Interviewer: What surface does this minibinder cover?

Designer: A sheet face and an adjoining loop of small ribosomal subunit protein bS6, from Limosilactobacillus fermentum. All structures and binding outcomes here are computed, not measured.

Interviewer: The target sequence is METRKYEITYIIRPDIEESAKSELVARFDKILADNGATVVDSADWDTRRFAYQIGKYTEGTYHIVNVTADSDASLNEFDRLAKFSDDILRHMIVKRG

The 76-residue binder starts as GEPEEIDYEEFYKILRSADKIRIIRISPDRTELFIEYSKDGKVRRVVIKMSDPNWLALLVDRVKKFHPDVPWEFLQ

In silico complex, binder last:
Amino acid sequence: METRKYEITYIIRPDIEESAKSELVARFDKILADNGATVVDSADWDTRRFAYQIGKYTEGTYHIVNVTADSDASLNEFDRLAKFSDDILRHMIVKRG
Amino acid sequence: GEPEEIDYEEFYKILRSADKIRIIRISPDRTELFIEYSKDGKVRRVVIKMSDPNWLALLVDRVKKFHPDVPWEFLQ
């Protein structure tokens, strides 16, 4: 059994209400945990202006989640659900080790 | 020589293992990060291509976390 480290970054729209943002973050952390990942860290990295506008948005909040997992099941479910969220502008999943 | 294209897993391996990141260079559209580094007395040149230029700031942050004094420049 091989434990893998993943870093997930997603960009949250800037006009999200603060409680809705907290619920979004908690929901996606739970999606990862419920599908076999261990969430090591989940925190905002920065809120910053984009180099290139995303739709109507010129800025956004980058949220980073570090996980360990023995399989890709949680990452696949994250990827699937993030694509349907109206609050997540972009997401990127990278293997770190 | 022409830089070898790498993925994110190799990017992190290079950050962890390089003796020195000699310079990073950023393409004008901010979608390519060129890395020149040394390992075991040899200089290597790689490029990582990003799906969105808005990932650039994060990747530069990661390089600086492993190699705090890395020089950088924007290509013209």

Each mutant builds on the best design so far, the template. After Y8F/K39V/N54H, does binding go down?

Designer: No, predicted binding goes up, and this becomes the template. In binder helix 2, H54 gives up a hydrogen bond to target A51's backbone but adds packing against target I54. In helix 1, F8 still covers target M92 and V94, while binder position 39 stays off the interface. No single edit can take the credit.

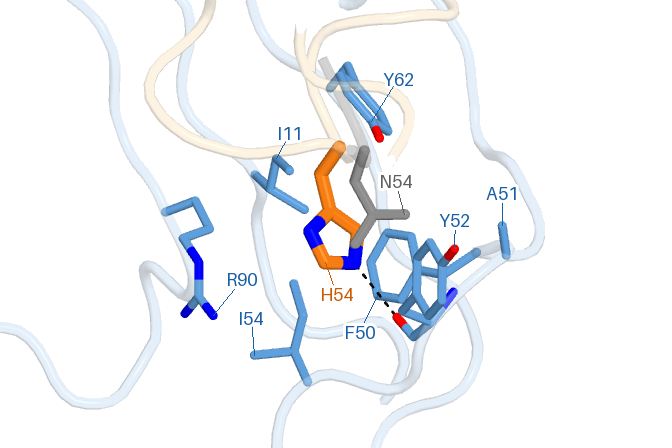
N54H near target A51, Y52 and I54, with the old side chain gray, the new orange and target residues blue. The close-ups each come from a single predicted structure, whose polar contacts are dashed; some don't hold up in repeat predictions, and the text doesn't count them.

Interviewer: Does D52V/H54L bind more tightly than the template?

Designer: No, predicted binding is far weaker. The binder's loop loses its salt bridge from D52 to target R90. Leucine at 54 adds packing but cannot hydrogen-bond to target Y52's backbone as histidine does. Nonpolar contact seems a poor substitute for these polar links.

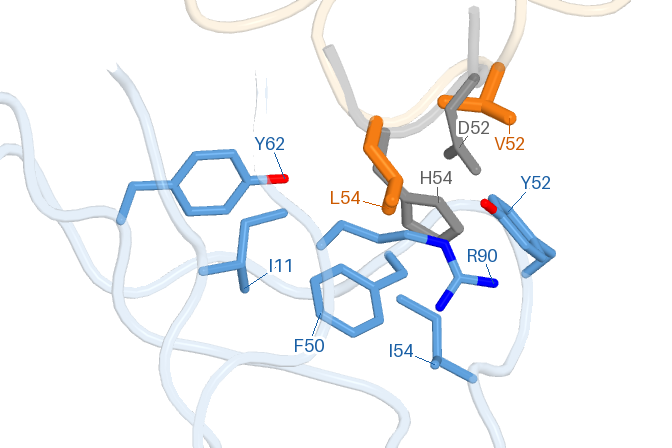
D52V/H54L near target Y52 and R90.

Interviewer: R30F/W55S/A57F/R62H: tighter, looser or the same?

Designer: Far looser in the prediction, with a different pose. Binder W55 sits against target T9, I11, Y62, R90, H91 and M92, a patch serine is probably too small to fill. Binder F57 now meets target M92, F30 sits by target V94, and position 62 loses its salt bridge to target E7.

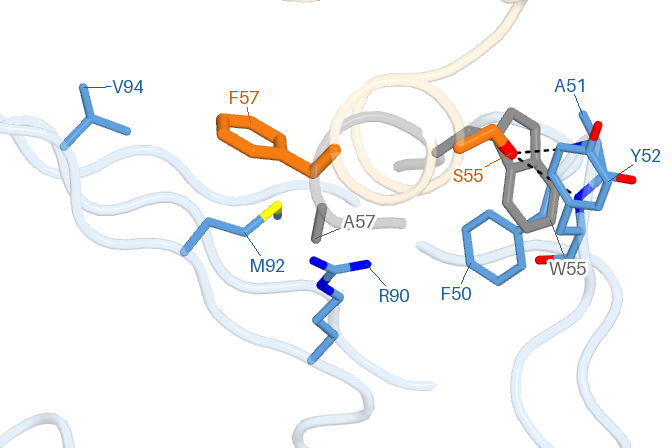
W55S/A57F near target Y52 and M92, with the old binder laid onto the new pose.

Interviewer: Verdict on Y12E/A57R/R62Y?

Designer: Predicted to be strongly detrimental. No reliable pose emerges, so the new contacts are unknown. In the template, binder Y12 and R62 both engage target E7, and binder A57 lies against target R48. The edits may put like charges together at both sites.

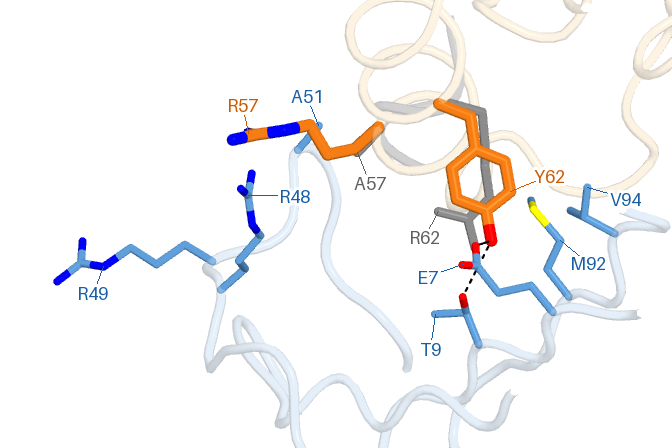
A57R/R62Y near target E7 and R48, with the old binder laid onto the new pose.

Interviewer: Does binding drop after H54N/R62K?

Designer: No, predicted binding stays about level, and the template stands. Asparagine trades packing on target I54 for the hydrogen bond to A51, while lysine preserves the salt bridge to target E7. Both look like workable alternatives.

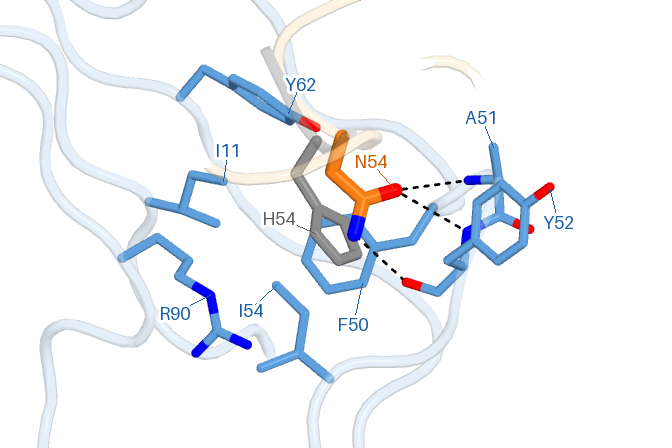
H54N near target A51, Y52 and I54.

Interviewer: Is W55F/A57P tighter than the template?

Designer: Yes, slightly, by prediction, and both edits carry forward. Binder F55 keeps the tryptophan's partners except target Y62, suggesting a smaller ring suffices. Binder P57 retains target W45 but loses R48. These contacts don't explain the gain.

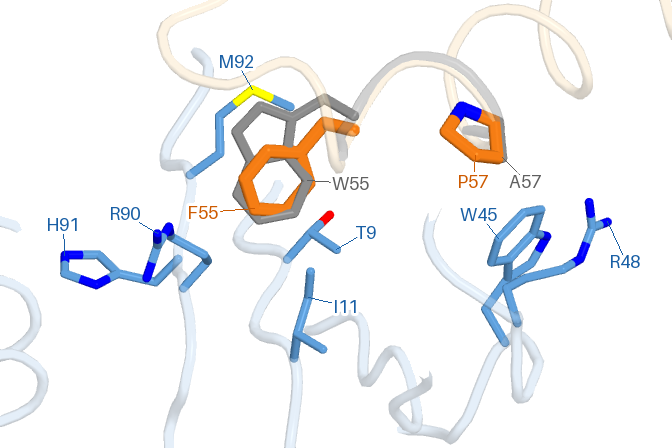
W55F/A57P near target I11, W45 and M92.

Interviewer: Tighter, looser or the same for F8W/Y12K/R30W?

Designer: Much looser, as modelled. Binder Y12 hydrogen-bonds to target E7 and rests against R96; lysine loses both and brings positive charge near that arginine, a plausible penalty. Binder W8 still meets target V94, while W30 keeps target A51 but loses Y52.

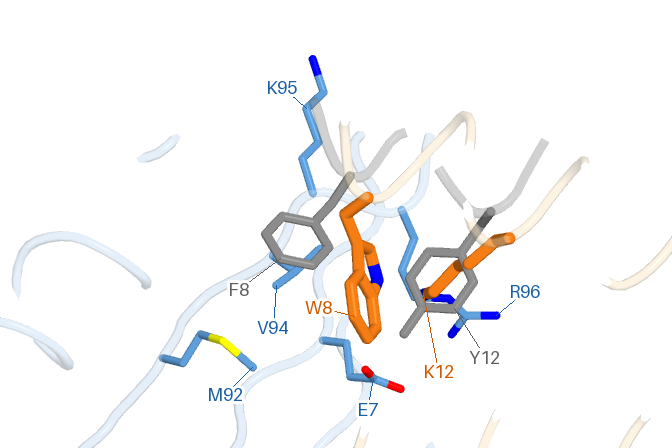
F8W/Y12K near target E7, V94 and R96.

Interviewer: Your verdict on Y12F/L59Y/R62K?

Designer: Beneficial in the prediction, making this the template. Binder Y59 packs against target M92, which leucine only grazes, and that may help. Binder F12 stays on target R96 without the hydrogen bond to E7, so the hydroxyl appears dispensable. Binder K62 maintains the salt bridge.

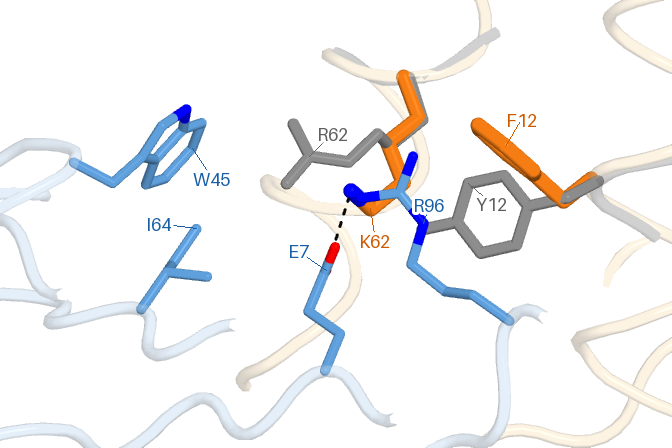
Y12F/R62K near target E7 and R96.

Interviewer: Does D29M/H54V/P57V/L58S lower binding?

Designer: Yes, predicted binding falls. Binder V54 lacks the hydrogen bond to target Y52, echoing the earlier leucine, and the small S58 loses target T9. Binder V57 adds contact with target Y62, apparently too little to compensate, while M29 remains peripheral.

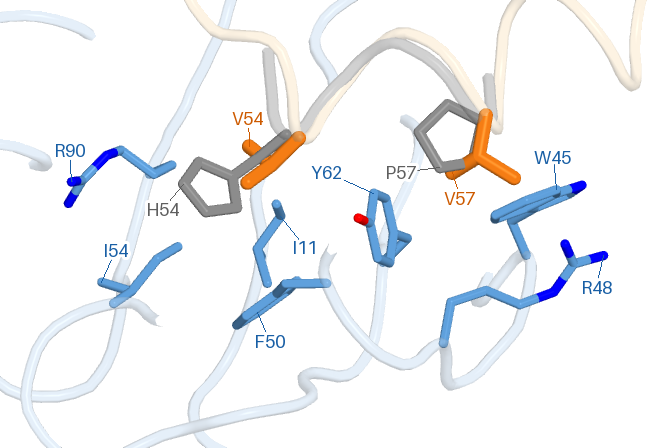
H54V/P57V near target W45, F50 and Y62.

Interviewer: Does D7S/F8Y/F12Y/F55W bind more tightly?

Designer: No, computed binding is essentially unchanged, so the template stays. Binder Y8 and Y12 add hydrogen bonds to target E7 and R96 respectively, and W55 reaches target Y62. Binder S7 has no lasting contact. The new bonds may only repay the cost of displacing water.

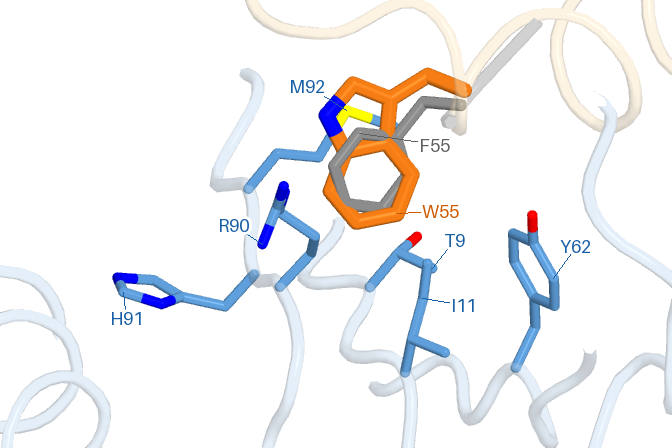
F55W near target I11, Y62 and M92.

Interviewer: And D7S/D29K/L56M/H67F: tighter, looser or the same?

Designer: Slightly tighter by prediction, and it becomes the template. Binder position 29 still only brushes target Y52, and the other edited sites make no lasting contact. Elsewhere, binder F8, F12 and L58 gain packing on target M92, V94 and I64 respectively, but other contacts disappear, leaving the cause unclear.

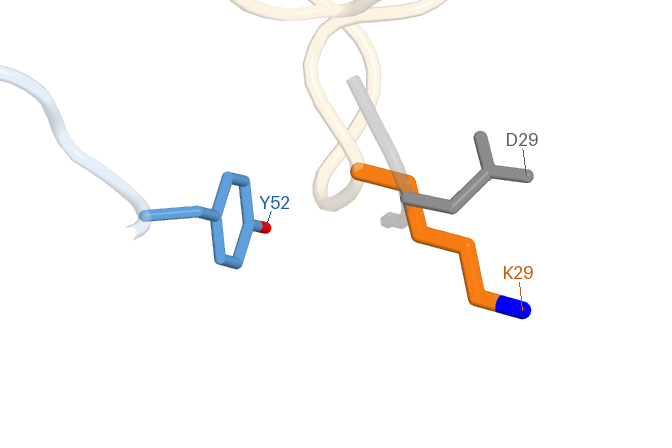
D29K near target Y52.

Interviewer: Verdict on F12S/S38E/D61G?

Designer: Strongly detrimental in the model, and the pose shifts. Serine at 12 abandons target V94 and R96, while glycine at 61 loses both packing and a hydrogen bond with target W45. Binder position 38 stays off the interface. Both helices probably lose support.

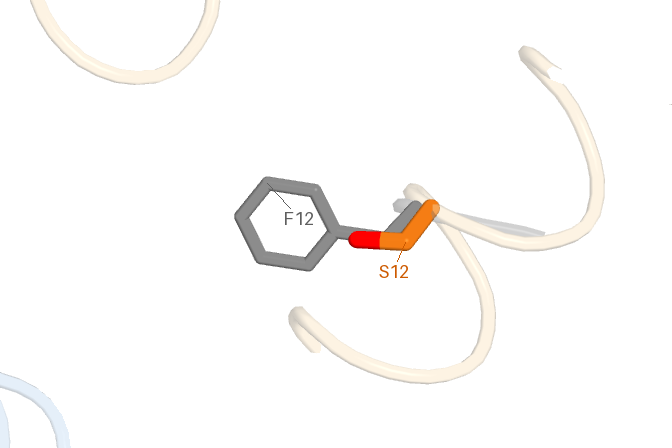
F12S, with the old binder laid onto the new pose and no target residue close enough to draw.

Interviewer: After S51K/D61A, does binding go down?

Designer: No, it is predicted to stay level, and the template is kept. Binder A61 still lies against target W45 without aspartate's hydrogen bond, suggesting that bond is optional. Neither residue at binder position 51 holds a target contact.

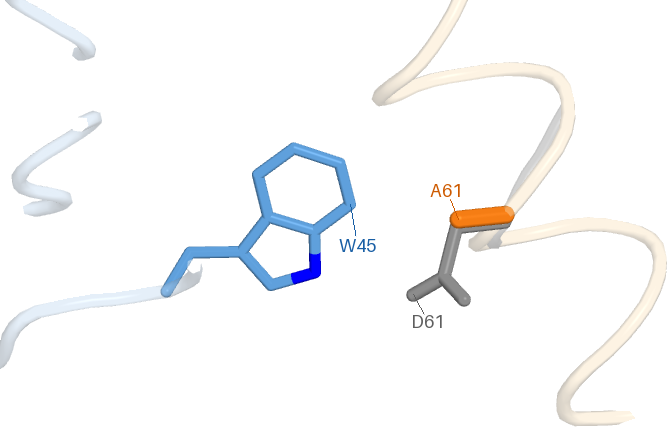
D61A near target W45.

Interviewer: Does F8Y/K29G/Y59L/D61G bind more tightly than the template?

Designer: No, predicted binding is weaker. Binder L59 loses target M92, and G61 scarcely reaches target W45. Binder Y8 keeps phenylalanine's partners and position 29 stays marginal. Lost packing along helix 2 is a likely cause, and glycine may also destabilize that helix.

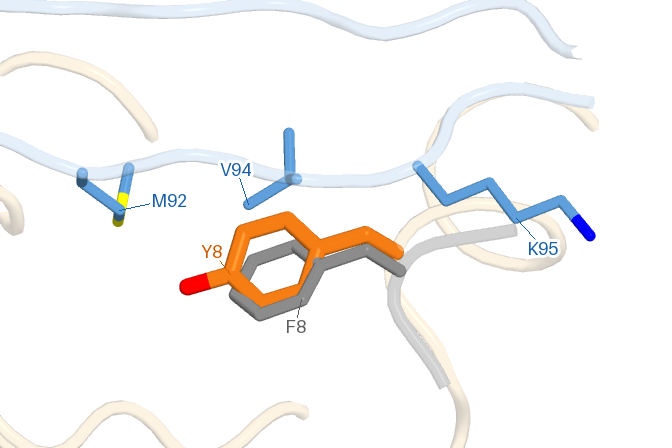
F8Y near target M92 and V94.

Interviewer: Which design is best overall?

Designer: The template produced by D7S/D29K/L56M/H67F, predicted to bind far better than the start, with a confidently modelled interface. Altogether it carries D7S/Y8F/Y12F/D29K/K39V/N54H/W55F/L56M/A57P/L59Y/R62K/H67F.

Its sequence is GEPEEISFEEFFKILRSADKIRIIRISPKRTELFIEYSVDGKVRRVVIKMSDPHFMPLYVDKVKKFFPDVPWEFLQ

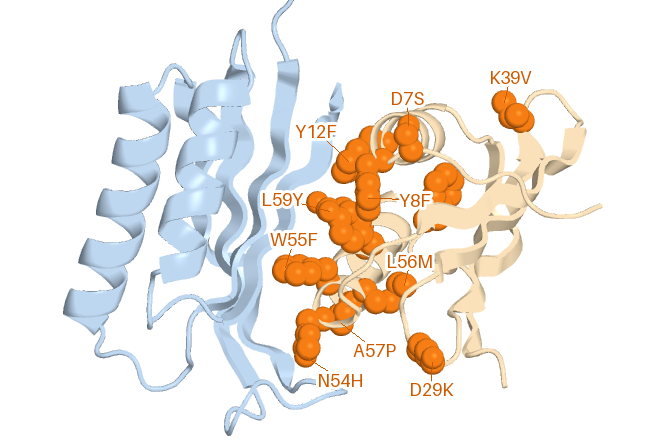
The final complex, with the target pale blue, the binder pale orange and side chains that differ from the start as orange spheres.

Interviewer: What does this target want from a binder?

Designer: The predictions favor aromatic rings across the sheet: phenylalanine or tyrosine at binder positions 8 and 12, over target M92, V94 and R96; phenylalanine or tryptophan at 55, beside target I11; and tyrosine at 59, against target M92. Near target W45, they favor leucine at 58 and aspartate or alanine at 61.

They also favor polar links around that packing: binder D52 to target R90, histidine or asparagine at 54 to the target loop's backbone, and lysine or arginine at 62 to target E7.

Because the edits come in groups, the warnings are inferences: avoid charged or small residues at binder position 12, aliphatic ones at 52 and 54, serine at 55 or 58, and glycine at 61.